The target was the membrane integrity-associated transporter subunit PqiC from an Alphaproteobacteria bacterium.

Target sequence: MALVVALSACAGPPPREYVLRTTATVDPSATLGAASPVVQVERVVLPDYLDTRDIVTRRDREVVTSETGRWAERLSLGATRLLAASLAAHLNGVAVTSTQPIDPPVMRVAVDVLRFDVVHDGPVVLTARWTITDGTGQKSLATAQATLQESVAGTRDDAVVAAMSLALEKLANRISAGIEPNLARRN

Starting minibinder sequence: SSDEEEIHKAMSVDDAFAFIVDNGDLSESTIAAVWKALKAGDYDKLMEIIEAEPDFEEFKKLLKEHAAQ

Predicted structure:
């Protein structure tokens, strides 16, 4: 009785769970149908130390995890879902999926994140390389790399989550610029 | 001075930050300092940070060449 009560009294609250989400809005006049082209975003490849449910910050050579917040899903999956949602909002008349579609997509996007660091007393830094391919994934249509950054408004988990979400939106904007010309040519 | 003015005139804050991070071997604390200097428009501080890099003259040359594009 007393030991069980003492153990319960020492337990801290569980971490809050966060989802990466886009601020981009879908055009309500956009119509998707069976003839709409489909673009697939493949699961984002991350450095191993980032592909967890821990919210990670960097302090010099140290990797520090949040004790108060966690991702609701692995960061690679959450990043993939955000990129797909942000691209869908940017590309009118295009269905964008984060999962394998039943029918082959017209294009695939492969994203390799080289860096996604929350810098102590600094910005979020996102370095990514991506390849846009045809629907089979065998023919490269565009390859690019960028380093992108976002200010963090404070030290709390929600400020970090917001900055990481915005950095990924900047990445989606860069990827869409490579997709649009290749959609125009596919007739 | 004149180098500082050429770089400032030719590059956005975002372009300058990305180039410095991509081409410097910077610690996390140095990255934070570069970010703060760029956001503040404190190019004297920025040049002070860059001058501490081991290959300062080559890095400065590369930054000016990038800014000219």
């Amino acid at each position: 009785m007393a030991l069980v009560v003492a153990l319960s009294a020492c337990a801290g609250p569980p971490p809050r769970e966060y989802v990466l989400r886009t601020t981009a809005t879908v055009d309500p006049s956009a119509t998707l149908g069976a003839a709409s082209p489909v673009v697939q975003v493949e699961r984002v490849v991350l450095p191993d130390y980032l592909d967890t449910r821990d919210i990670v910050t960097r302090r010099d050579r140290e990797v520090v995890t949040s004790e108060t917040g966690r991702w609701a899903e692995r960061l690679s999956l959450g990043a993939t879902r955000l990129l797909a949602a942000s691209l869908a909002a940017h590309l009118n008349g295009v269905a964008v999926t984060s999962t394998q579609p039943i029918d082959p997509p017209v294009m695939r996007v492969a994203v390799d994140v080289l860096r996604f660091d929350v810098v102590h007393d600094g910005p979020v830094v996102l370095t990514a390389r991506w390849t846009i391919t045809d629907g089979t994934g065998q023919k490269s249509l565009a390859t690019a790399q960028a380093t992108l950054q976002e200010s963090v408004a404070g030290t709390r988990d929600d400020a970090v989550v917001a900055a990481m979400s915005l950095a990924l939106e900047k990445l989606a904007n860069r990827i869409s610029a490579g997709i649009e010309p290749n959609l125009a040519r596919r007739n | 001075s004149s180098d500082e003015e050429e770089i400032h005139k030719a590059m956005s804050v975002d372009d300058a930050f990305a180039f410095i991070v991509d081409n410097g071997d910077l610690s996390e604390s140095t990255i934070a300092a570069v970010w703060k200097a760029l956001k503040a428009g404190d190019y004297d501080k920025l040049m002070e940070i860059i001058e501490a890099e081991p290959d300062f003259e080559e890095f400065k040359k590369l930054l000016k060449e990038h800014a000219a594009q």

All structures and mutational effects were computed, and none was measured by experiment.

## Mutant 1: position 14

The first mutation was D to W at position 14, in the binder's second helix, where the aspartate hydrogen-bonded to target Q149. The binder bearing it was predicted to stick to the target far worse than the starting design, which remained the parent sequence. No reliable binding mode emerged. The bulky indole probably could not replace a small hydrogen-bond acceptor at this polar site.

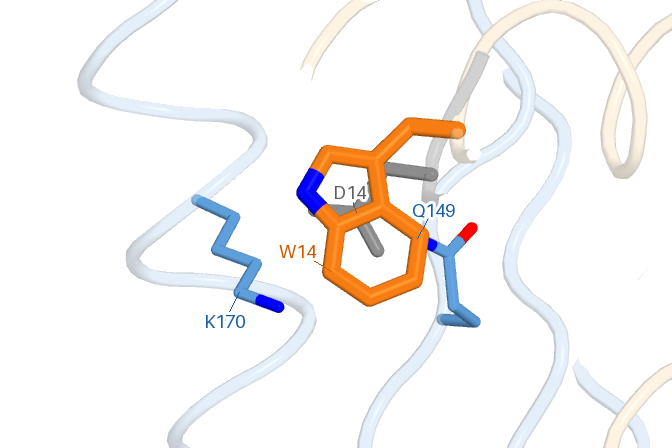
D to W at position 14, with the old side chain in gray, the new one in orange, and target Q149 and K170 in blue. The close-ups each come from a single predicted structure, whose polar contacts are dashed; some don't hold up in repeat predictions, and the text doesn't count them.

## Mutant 2: positions 22 and 35

This mutant combined D to V at position 22 with W to L at position 35. Binder D22 had hydrogen-bonded to target T147, while W35, in the third helix, lay against target G122, P123, Q149 and S151. Set against the parent sequence, the variant was a far weaker binder in the model and was dropped. It could not be placed on the target with confidence. Losing a polar partner, a broad aromatic surface or both may have been responsible.

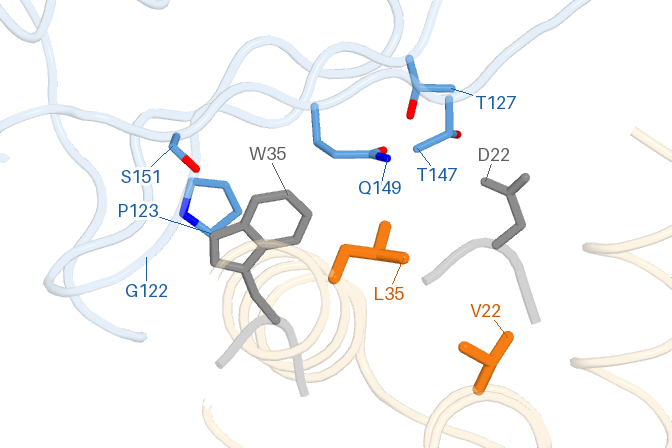
W to L at position 35 and D to V at position 22, laid onto the parent's pose, with target G122, P123, T147, Q149 and S151.

## Mutant 3: position 28

The mutation was E to Y at position 28, in the third helix. The glutamate had rested against target R58, D60 and V119 and formed a salt bridge with R115, but it also sat near the like charge of D117. Under this mutation the predicted interface became stronger, and the mutant became the parent sequence.

Binder Y28 hydrogen-bonded to target R58 and D117 and packed against both, as well as D60 and V119. Neighboring binder S29 gained a hydrogen bond to target D60. Turning a repulsion into a hydrogen bond, with an aromatic ring for packing, apparently outweighed the lost salt bridge.

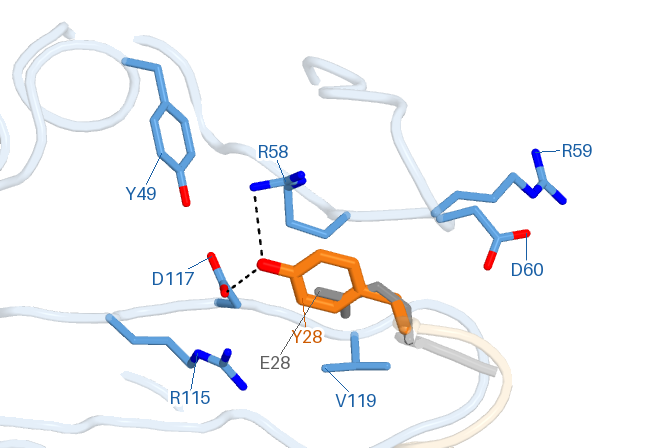
E to Y at position 28, with target R58, D60, R115, D117 and V119.

## Mutant 4: positions 14 and 22

D to P at position 14 was paired with D to E at position 22. Binder D14 had lain against target Q149, bonding through both side-chain and backbone atoms, and binder D22 had bonded to target T147. With these mutations the computed affinity fell, and neither was kept.

P14 only grazed target Q149, whereas E22 packed against target T147 and hydrogen-bonded to its side chain and backbone. Proline, which lacks both a carboxylate and a backbone NH, was the likelier cause, although the mutations were not tested apart.

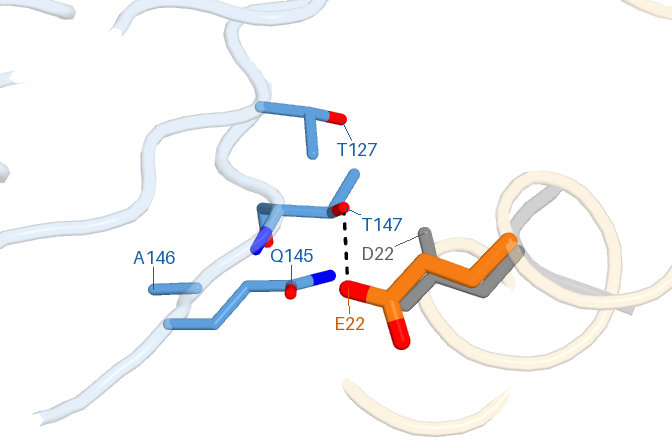
D to E at position 22, with target T127, Q145, A146 and T147.

## Mutant 5: positions 14 and 31

D to Y at position 14 again replaced the partner of target Q149, and I to L at position 31 altered a third-helix residue that brushed target R115, V119 and V125. The binder bearing both was predicted to stick less well than the parent sequence, which was retained.

Y14 kept the packing and backbone hydrogen bond with target Q149 but lost the side-chain bond. L31 made no lasting contact, and binder V21 came against target T147. The missing bond was a plausible cause, though position 31 may have contributed.

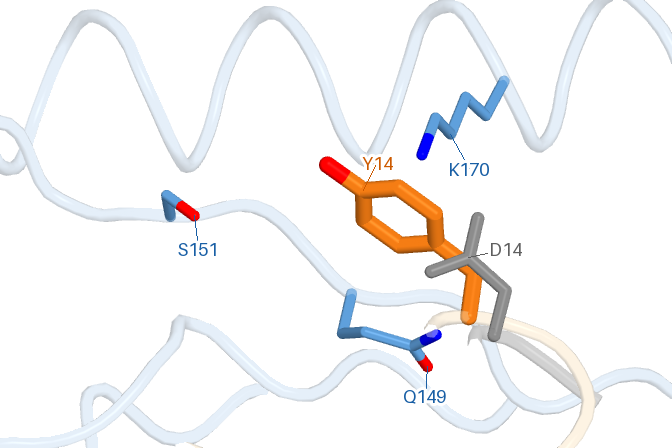
D to Y at position 14, with target Q149, S151 and K170.

## Mutant 6: positions 14, 28 and 29

The mutations were D to N at position 14, Y to L at position 28 and S to A at position 29. The old residues had hydrogen-bonded to the target: D14 to Q149, Y28 to R58 and D117, and S29 to D60. Compared with the parent sequence, this variant was modelled as a weaker binder and was set aside.

N14 retained a side-chain bond to target Q149, but the backbone bond disappeared. L28 packed against target R58, D60 and V119 without hydrogen bonds, and A29 hardly reached D60. The combined loss of polar contacts probably explained the decline.

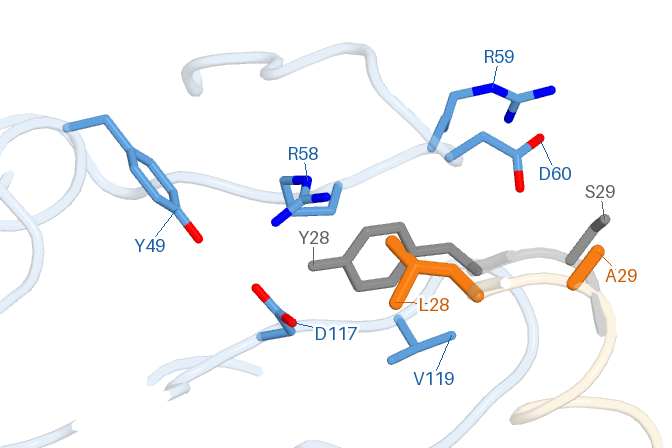
Y to L at position 28 and S to A at position 29, with target R58, D60, D117 and V119.

## Mutant 7: position 18

A to H at position 18 replaced a second-helix methyl group that rested on target T147. Under this mutation the computed interface became far weaker, so alanine stayed. The model found no convincing arrangement of the complex, perhaps because an imidazole ring was too large where the helix approached the target strand.

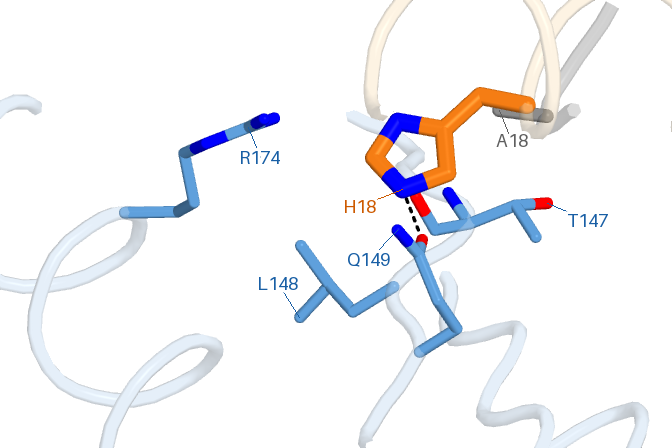
A to H at position 18, with target T147, L148, Q149 and R174.

## Mutant 8: positions 5 and 24

E to K at position 5, in the first helix, accompanied G to M at position 24, in a loop. Neither old residue touched the target consistently. With the pair, the predicted affinity rose, and both entered the parent sequence. K5 and M24 also made no persistent contact, so the contacts did not explain the gain. An effect on the binder's own fold or net charge was possible.

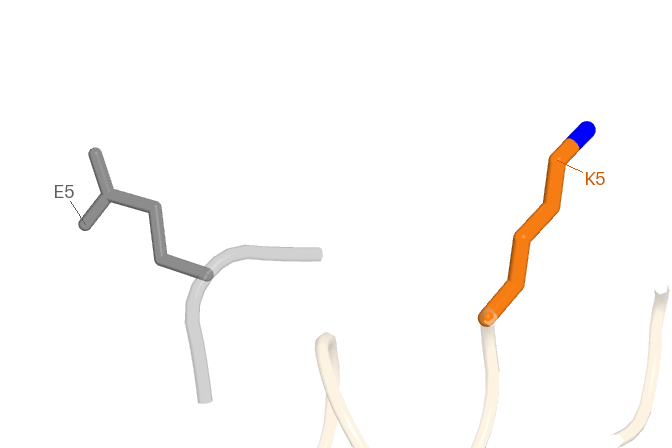
E to K at position 5, with the old binder laid onto the new pose and no target residue near enough to draw.

## Mutant 9: position 1

S to G at position 1 changed the binder's N-terminal residue, which had no regular partner on the target. The binder bearing it was expected to stick about as well as the parent sequence, and the mutation was not adopted. Glycine found no partner either, consistent with a terminus that played little part in recognition.

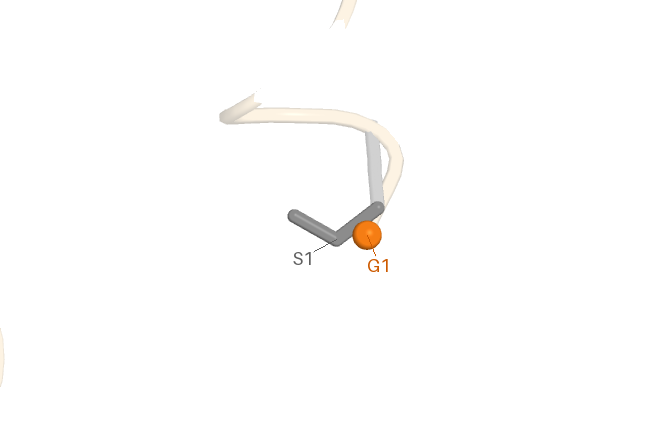
S to G at position 1, with no target residue near enough to draw.

## Mutant 10: positions 8, 25 and 30

This mutant carried H to L at position 8 in the first helix, D to G at position 25 in a loop, and T to A at position 30 in the third helix. None of the old residues had a stable target contact. Set against the parent sequence, the variant was predicted to be a stronger binder, and it took over as parent.

The new residues likewise stayed off the interface. Binder W35 gained a hydrogen bond to target S151 but stopped packing against G122, and binder D14 and K36 lost packing with target Q149 and D121, respectively. A small indirect adjustment of the fit seemed likely, but no single mutation could be credited.

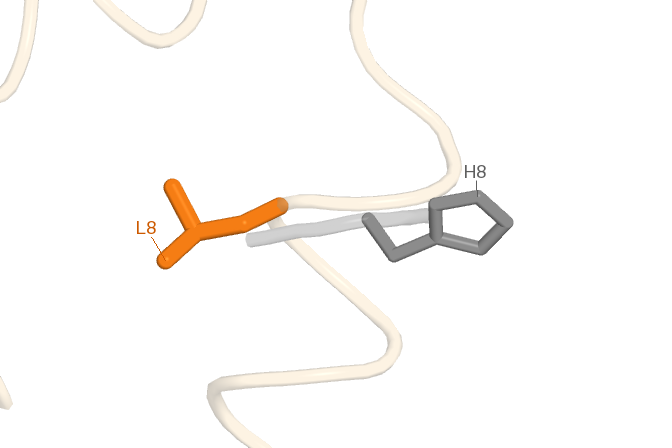
H to L at position 8, with no target residue near enough to draw.

## Mutant 11: position 28

Y to I at position 28 replaced the tyrosine that bonded to target R58 and D117 and made a backbone hydrogen bond with D60. Under this mutation the modelled interface became far weaker, and tyrosine was retained.

I28 packed against target R58, R59, D60 and V119 but formed no hydrogen bonds, and binder W35 lost its bond to target S151. Hydrophobic contact alone seemed insufficient for this charged patch.

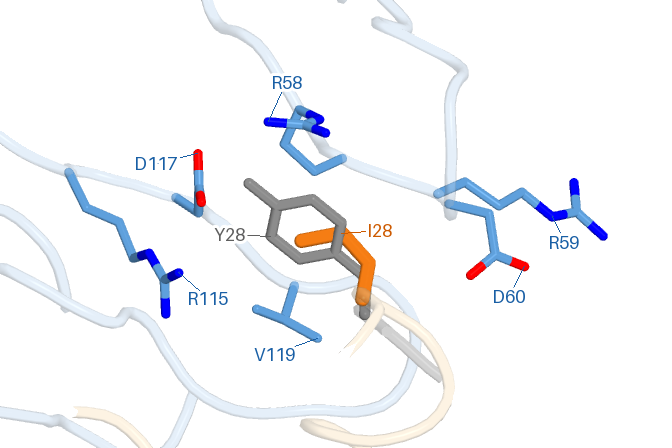
Y to I at position 28, with target R58, R59, D60, D117 and V119.

## Mutant 12: positions 28, 32 and 35

The third helix received Y to W at position 28, A to T at position 32 and W to Y at position 35. Y28 had bridged target R58 and D117, A32 had skimmed target residues V119 to G122, and W35 had covered target P123, Q149 and S151. With these mutations the predicted affinity fell sharply, and all were discarded.

W28 packed without hydrogen bonds, T32 made only glancing contact, and Y35 kept the bond to target S151 but left Q149. Binder D14 lost its backbone bond with target Q149, and binder F17 its packing on target P123. The mutations together may have unseated the second helix too.

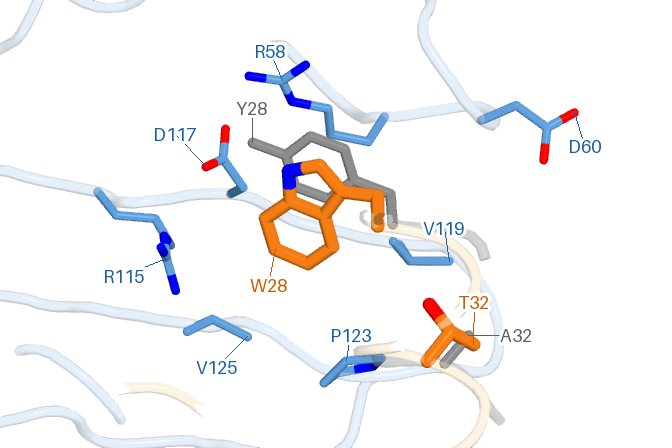
Y to W at position 28 and A to T at position 32, with target R58, R115, D117, V119, P123 and V125.

## Mutant 13: position 22

D to V at position 22, the hydrogen-bond partner of target T147, was now made alone. The binder bearing it was computed to stick far worse than the parent sequence and was not carried forward. Valine touched target T147 but could not bond to its hydroxyl, and binder W35 lost its bond to target S151. This suggested that the threonine needed a polar partner, and that this mutation could have accounted for much of the loss in mutant 2.

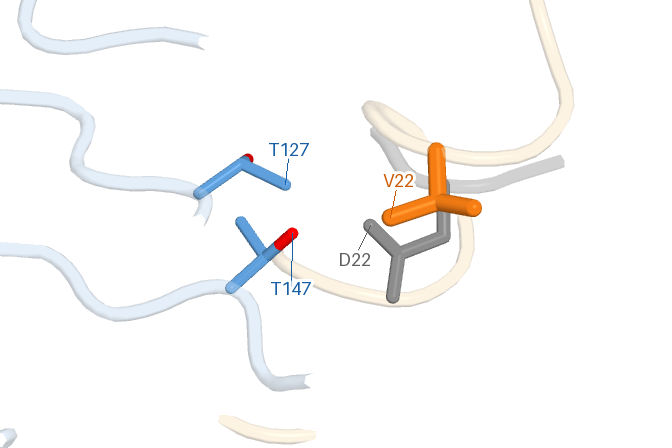
D to V at position 22, with target T127 and T147.

## Mutant 14: positions 27 and 32

S to T at position 27, in a loop, was combined with A to D at position 32. S27 had lightly touched target D60, and A32 target residues V119 to G122. Relative to the parent sequence, the variant was a far weaker predicted binder and was dropped.

T27 still only brushed target D60, while D32 pressed against target G122. Binder D14 again lost its backbone bond, and binder F17 its contact with target P123. Both losses had also accompanied T32, hinting that position 32 had little spare room. A carboxylate near target D121 may have added repulsion.

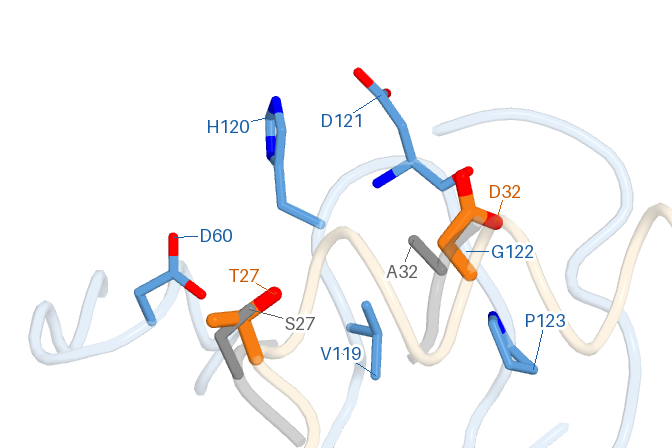
A to D at position 32 and S to T at position 27, with target D60 and V119 to P123.

## Mutant 15: positions 18, 28 and 39

The mutations were A to L at position 18, Y to W at position 28 and K to P at position 39. A18 had rested on target T147, Y28 had bonded to target R58 and D117, and K39, in the third helix, had grazed target S151. Under these mutations the predicted interface became weaker, and the parent sequence stood.

The binder adopted a different pose. L18 met target V125 and Q149, W28 moved to a patch including target L114, T127, R129 and Q145, and P39 made a backbone hydrogen bond with target R61. Larger interface residues and a proline in a helix may together have disfavored the original fit.

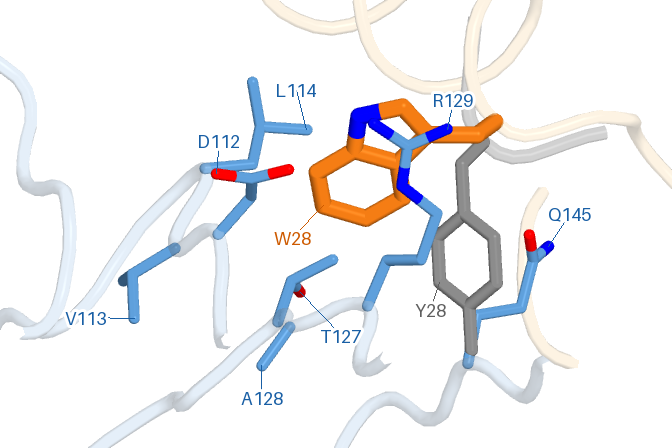
Y to W at position 28, with the old binder laid onto the new pose near target D112, L114, T127, R129 and Q145.

## Mutant 16: positions 18 and 27

A to V at position 18 and S to F at position 27 replaced residues that lay against target T147 and just reached target D60, respectively. With the pair, the computed affinity fell steeply, and neither was kept.

V18 still met target T147, and F27 packed against target R61. Some packing was gained elsewhere, but binder D14 lost its backbone bond, and binder W35 lost its packing on target Q149 and its bond to S151. Added bulk at either position may have shifted the binder off these contacts.

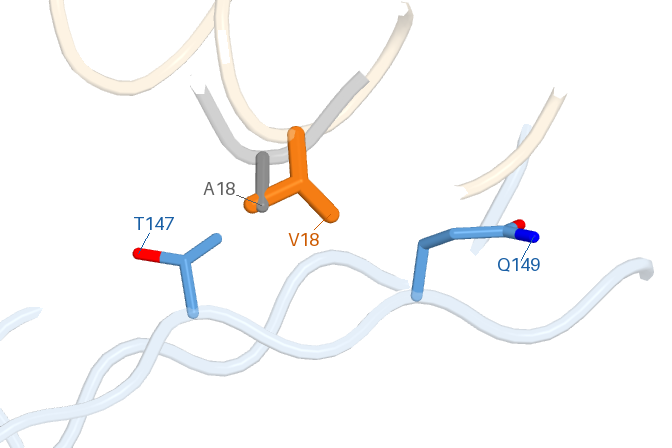
A to V at position 18, with target T147 and Q149.

## The resulting design

Mutant 10 was the best design overall, with a confidently modelled interface and far stronger predicted binding than the start. It carried E to K at position 5, H to L at position 8, G to M at position 24, D to G at position 25, E to Y at position 28 and T to A at position 30.

Final sequence: SSDEKEILKAMSVDDAFAFIVDNMGLSYSAIAAVWKALKAGDYDKLMEIIEAEPDFEEFKKLLKEHAAQ

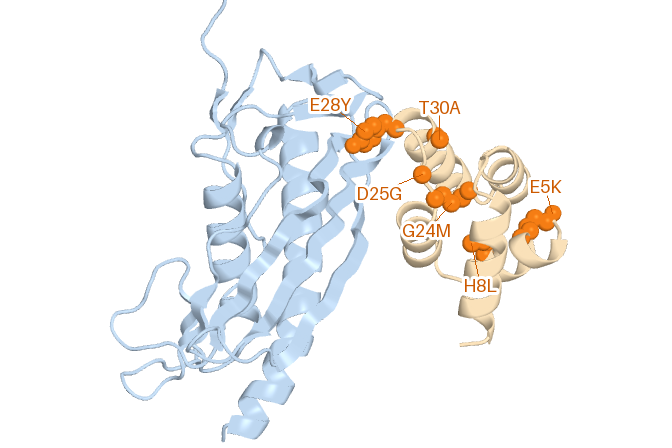
The final complex, with the target in pale blue, the binder in pale orange and side chains that differ from the start as orange spheres.

The predictions favored a binder that engaged PqiC through its second and third helices. On the second, they favored aspartate at position 14, which bonded to target Q149 and, in the final design, formed a salt bridge with target K170. Binder F17, never varied, covered target P123, V125 and Q149. Target T147 was best matched by a small alanine at position 18 and a hydrogen-bonding carboxylate at position 22.

On the third helix, they favored tyrosine at position 28, whose side chain both packed and bonded to target R58 and D117. Serine at position 29 beside target D60, alanine at position 32, and tryptophan at position 35 over target P123, Q149 and S151 also appeared suitable, although these were changed only in combinations. The predictions argued against a negative charge facing target D117, added bulk at positions 18 and 32, and exchanging hydrogen bonds for hydrophobic contact alone at positions 14, 22 and 28.